Researcher: The binder covers a patch of loops and helices on mycoredoxin from an unclassified Corynebacterium.

The target sequence is MSNMTVFYADWCPFCRNLLRGLRGANIPFELVDVDRDAEASEWVKSVNGGNRVVPTVRYADNTTATNPSLAQVQEKLAQLS

The starting binder, a 74-residue minibinder, is SKGDSPEQTMRKMEIFMQQMADKIIEAGVDEDTRDEYIDHTVYQAAENAGVPPTKRLLRALKKRLREILKEKLN

In silico complex, binder last:
């Protein structure tokens, strides 16, 4: 089961950069395309002060990070382990 | 009509660009790739603030974002 979800959009270079890092580090995650999922798009806005900001990461403890670096994701995952 | 004042709209875009400038620097990408990040950031700033992303607006926002990046890289 996935413990982390990345909300992303294909046209977003920040998303491509984060996903490349996560895959390179062999970190498992689920993807949600906010351009194809209106409910996800609204949720992303709700956790970002009304702004649709991608990438947004949701961790297994339901906390979120807005446009985190790979290092920040790794640090958070270490805390959760 | 309803909505933010012009001043509130400008502030929203400025704040967003300041936040995203930090992320662009963290990405550590070359200059051509940085332009892609800049283009995405200013379009998103306009969209989030509810203003049409006209050529004139985007040009002004790109100029401002490049200034922000220069200041942060000093």
């Amino acid at each position: 089961m996935s413990n982390m979800t990345v909300f992303y959009a294909d046209w977003c270079p920040f998303c491509r950069n984060l996903l490349r890092g996560l895959r390179g580090a062999n970190i498992p995650f689920e993807l949600v395309d906010v351009d194809r999922d209106a409910e996800a798009s609204e949720w992303v806005k709700s956790v970002n002060g009304g702004n649709r900001v991608v990438p947004t990461v949701r961790y297994a403890d339901n906390t979120t990070a807005t446009n985190p670096s790979l290092a920040q994701v790794q640090e958070k995952l270490a805390q959760l382990s | 009509s309803k909505g933010d004042s012009p001043e509130q709209t400008m502030r929203k875009m400025e704040i967003f660009m300041q936040q995203m400038a930090d992320k662009i620097i963290e990405a550590g990408v070359d200059e051509d790739t940085r332009d892609e990040y800049i283009d995405h950031t200013v379009y998103q700033a306009a969209e989030n603030a509810g203003v049409p992303p006209t050529k004139r607006l985007l040009r002004a926002l790109k100029k401002r974002l490049r200034e922000i990046l220069k200041e942060k890289l000093n």

How do they meet?

Modeller: All structures and binding changes here are computed, with no measurement to confirm them. The binder's first helix rests on target F14 and N67, while its second runs across target W11 through F14 and reaches R16, N51 and R52. Each round makes substitutions in the template, the best binder so far.

Researcher: Tell me whether the K23F/Q44L variant gains or loses affinity.

Modeller: It loses predicted affinity. Binder K23 lies against target F14 and N67 and hydrogen-bonds to the N67 backbone, while binder Q44 bonds to the backbone of target R52. Neither replacement side chain can make such bonds, which may explain the loss, though the variant has no reliable pose to inspect.

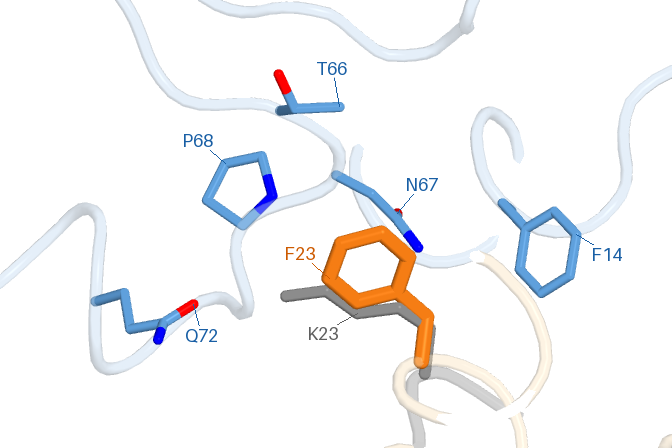
K23F near target F14 and N67, with the old side chain gray, the new one orange and target residues blue. Dashes in these pictures mark polar contacts in a single prediction; the text follows the consensus of the predictions, so the two can differ.

Researcher: Does the binder bind better with A27G/Y37N?

Modeller: No, it is predicted to bind worse, and its placement is uncertain. Binder Y37 covers target P13 and F14 and hydrogen-bonds to the P13 backbone; A27 only grazes target N17. Asparagine probably lacks the reach, and glycine may weaken the helix.

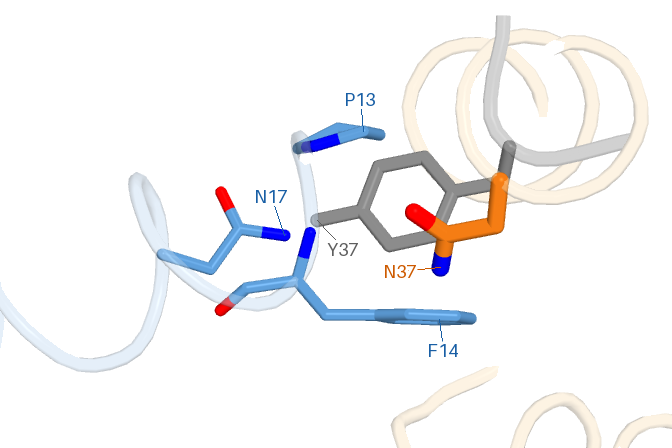
Y37N beside target P13, F14 and N17.

Researcher: Can I order M20L/Y37W without worrying about losing binding?

Modeller: No, predicted binding drops, with no dependable pose. Binder M20 and Y37 both press on target F14. Branched leucine and bulky tryptophan may fit poorly there, and tryptophan lacks tyrosine's hydroxyl, but their effects cannot be separated.

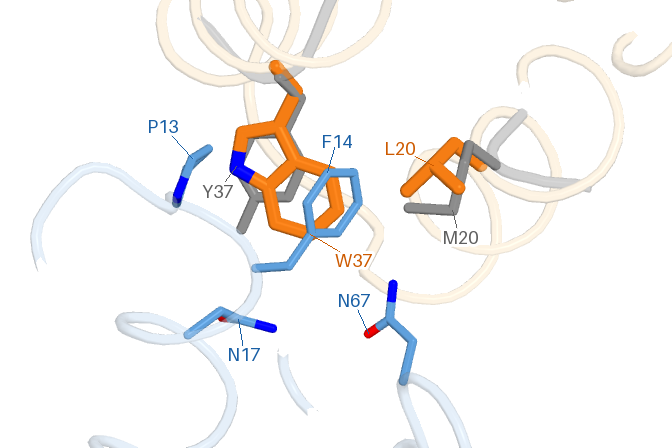
M20L/Y37W laid onto the earlier design's pose, near target P13, F14 and N67.

Researcher: Tighter or looser binding after H40Y?

Modeller: Far tighter, as predicted. Binder Y40 touches the same target residues as the histidine: W11, C12, P13 and F14. I infer that its larger, six-membered ring fills this mostly nonpolar patch more snugly. H40Y enters the template.

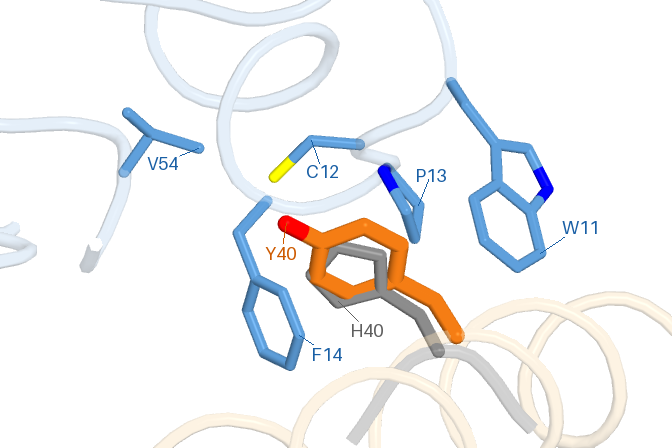
H40Y against target W11, C12, P13 and F14.

Researcher: Could I24F give the binder a tighter hold?

Modeller: No, the predicted hold is much looser. Binder I24 nestles against target F14, and with phenylalanine the binder finds no settled position. The space probably suits a compact hydrophobic side chain better than a rigid ring.

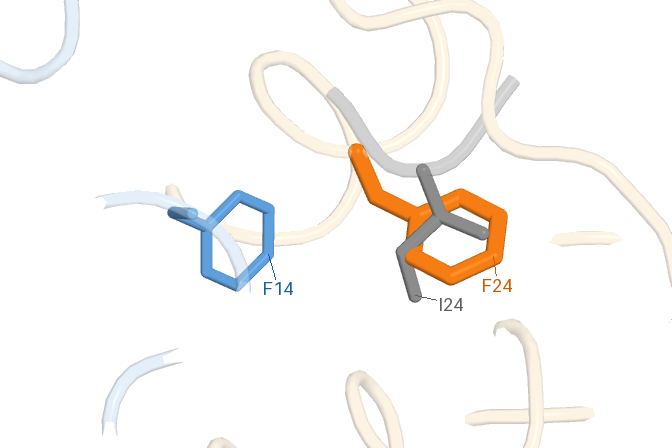
I24F next to target F14.

Researcher: How does Y40W/Q44H fare against the template?

Modeller: It fares far worse in the prediction, without a trustworthy pose. Binder Y40 covers target W11 through F14, while Q44 now only brushes target R52. Tryptophan may overfill the patch, but the histidine could equally be responsible.

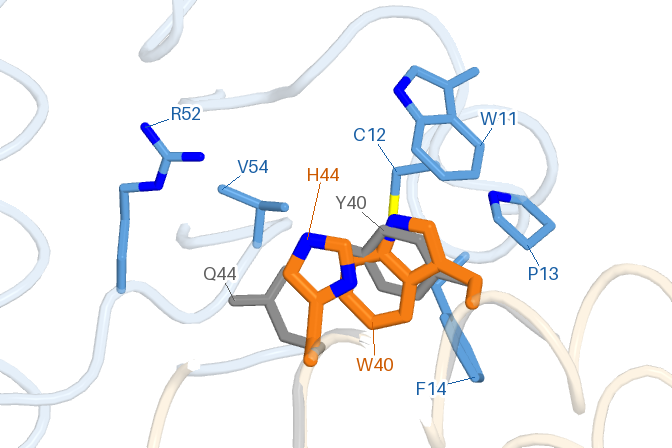
Y40W/Q44H near target W11, P13, F14 and R52.

Researcher: Does E14D/E47Y gain or lose affinity?

Modeller: It gains predicted affinity. Binder position 14 makes no lasting target contact with either side chain. Binder E47 makes none either, but Y47 lies against target R52. An aromatic face suits arginine's flat, charged end, so tyrosine is the likelier contributor, though this pair cannot prove it. Both join the template.

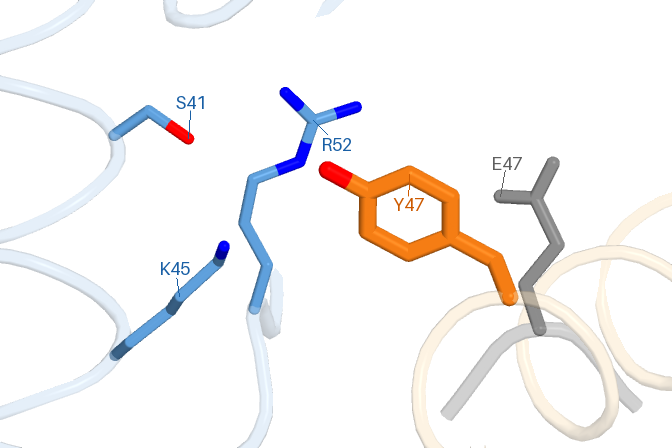
E47Y near target S41, K45 and R52.

Researcher: Is binding better with Y43W?

Modeller: No, it is modelled as worse. Either ring at binder position 43 meets target W11, but the hydrogen bond from binder Y37 to the target P13 backbone disappears. The extra bulk may nudge the helix out of place.

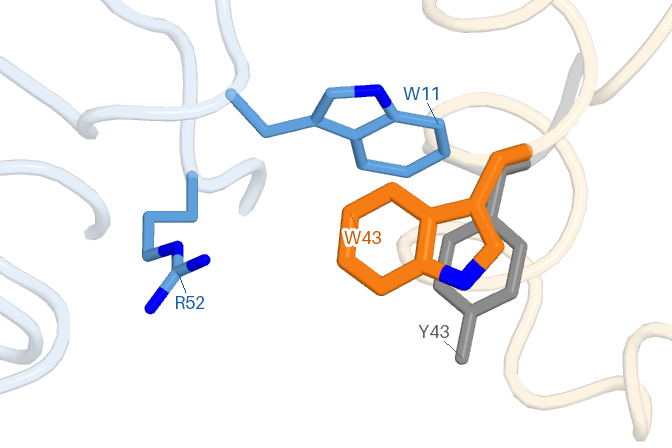
Y43W beside target W11 and R52.

Researcher: Can I order Y47Q without risking binding?

Modeller: No, binding is expected to fall. Binder Y47 rests on target R52, whereas glutamine scarcely reaches it. This lone substitution supports the idea that the ring contributes.

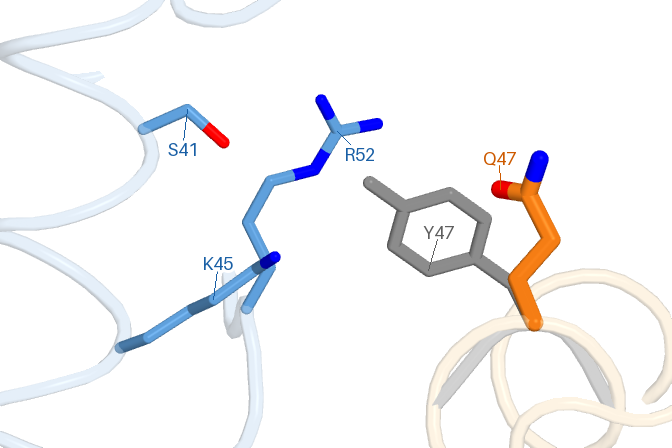
Y47Q near target K45 and R52.

Researcher: Tighter or looser after E26D/T41K?

Modeller: Much looser in the prediction, with no reliable pose. Binder E26 only skims target S69, and T41 skims target F14. Such light contacts explain little, although a long, charged lysine may be unwelcome beside F14.

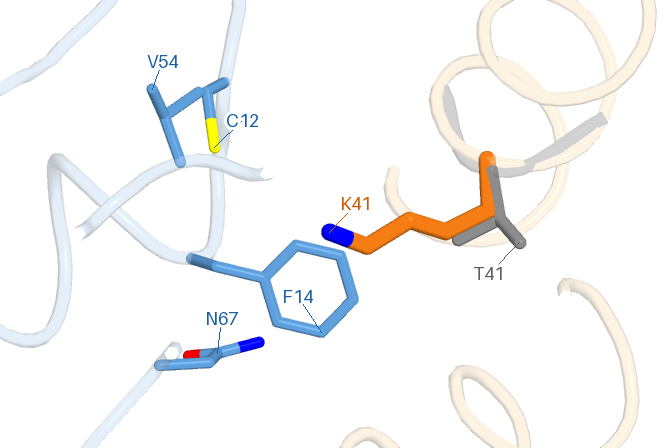
T41K laid onto the earlier design's pose, near target C12, F14, V54 and N67.

Researcher: Could Q44H alone tighten the hold?

Modeller: No, the computed hold is far looser. Binder Q44's light touch on target R52 goes, as does the packing of binder Y47 on that arginine. Histidine seems to disturb its neighbours, so the earlier Y40W/Q44H loss cannot be pinned on tryptophan.

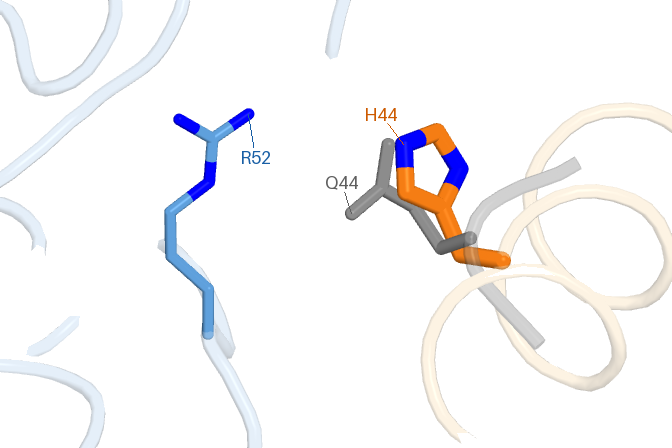
Q44H beside target R52.

Researcher: How does N48Q compare with the template?

Modeller: It is predicted to fare much worse. Binder N48 lies against target N51 and, in this template, hydrogen-bonds to the target R52 backbone. Glutamine keeps the N51 contact but loses the bond, and binder Y47 comes off R52. An extra methylene probably misplaces the amide.

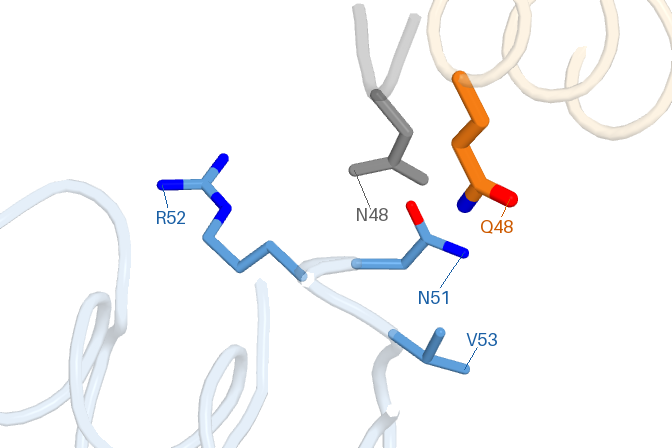
N48Q near target N51, R52 and V53.

Researcher: Does affinity rise or fall with E26I/Y47L?

Modeller: Predicted affinity falls. Binder position 26 loses its faint contact with target S69, L47 fails to engage target R52, and binder N48 loses its bond to the R52 backbone. Greasiness alone seems no replacement for the ring, though E26I may share the cost.

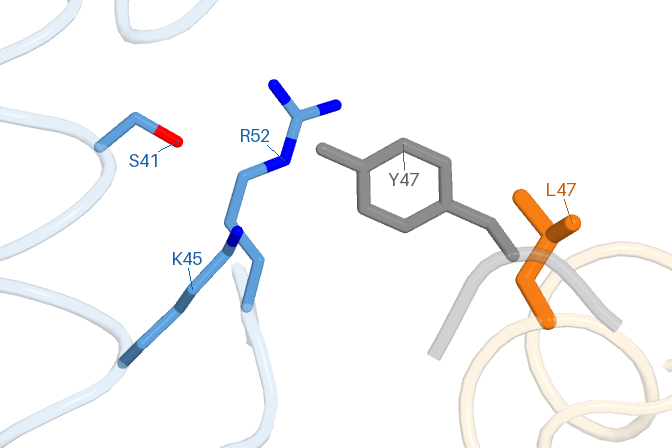
Y47L near target K45 and R52.

Researcher: Does the binder do better with Y43Q?

Modeller: Yes, it is predicted to bind better. Binder Q43 packs against target W11 just as tyrosine does, so the contacts don't explain the gain. Since tryptophan does worse here, a slimmer, flexible side chain may simply fit more easily. The template takes Y43Q.

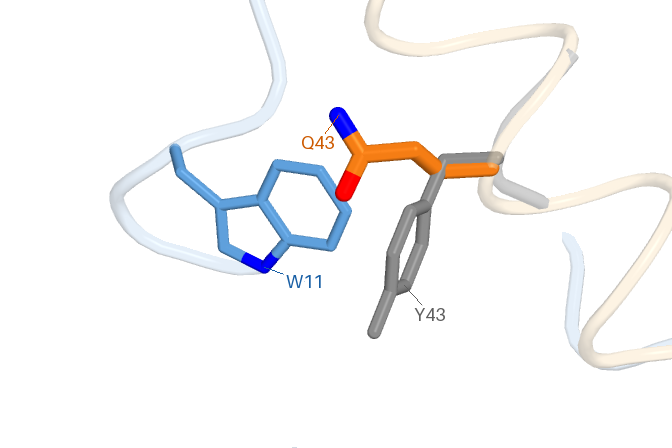
Y43Q against target W11.

Researcher: Can I order K23R/Q43P and expect to keep binding?

Modeller: No, predicted binding drops sharply and the pose becomes uncertain. Binder Q43 meets target W11 from within a helix, which proline would probably distort. Arginine keeps the charge of binder K23 but may not reproduce its fit against target F14 and N67. Either could matter.

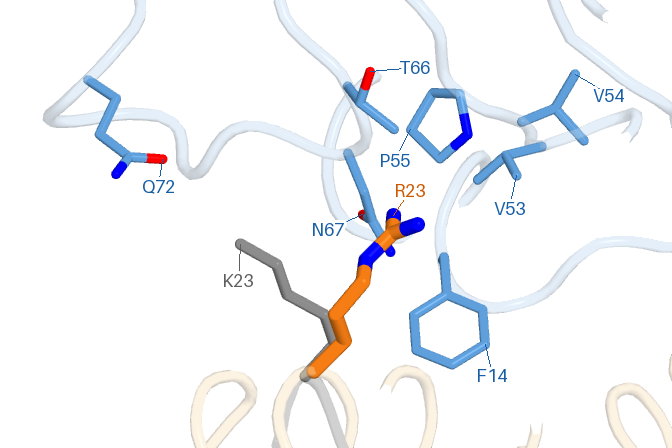
K23R laid onto the earlier design's pose, near target F14, T66 and N67.

Researcher: Tighter or looser with E36Q/Y47E?

Modeller: Far looser, by prediction. Binder E36 packs on target P13 and forms a salt bridge with target R16; Q36 keeps only a hydrogen bond to R16. Binder E47 loses the ring's contact with target R52, despite its complementary charge. Both losses plausibly contribute.

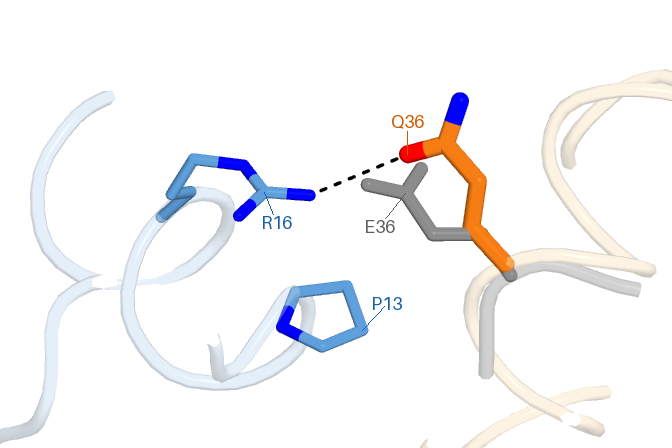
E36Q beside target P13 and R16.

Researcher: Which design is best overall?

Modeller: The one carrying E14D/H40Y/Y43Q/E47Y. It is predicted to bind far better than the start, with a confidently modelled interface.

Its sequence is SKGDSPEQTMRKMDIFMQQMADKIIEAGVDEDTRDEYIDYTVQQAAYNAGVPPTKRLLRALKKRLREILKEKLN

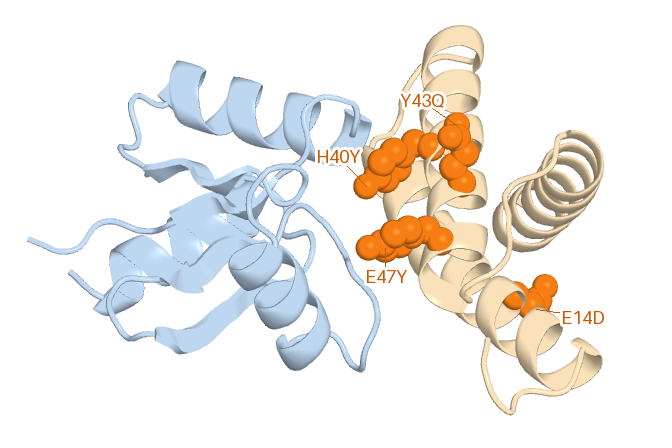
The final complex, with the target pale blue, the binder pale orange and side chains that differ from the start as orange spheres.

Researcher: What does this target want from a binder?

Modeller: The predictions favor close, uncrowded packing on target W11 through F14, with tyrosine at binder position 40, compact I24 against F14, and slender Q43 beside W11. Around target R52, they favor an aromatic ring at binder 47 and the short amide of N48.

The best design also keeps binder M20 on target F14, the hydrogen bonds from binder K23 and Y37 to the target backbone, and acidic binder E36 opposite target R16, although those positions change only in paired substitutions.

On the binder, the predictions argue against phenylalanine at 24, tryptophan at 43, histidine at 44, a longer amide at 48, and giving up the ring at 47.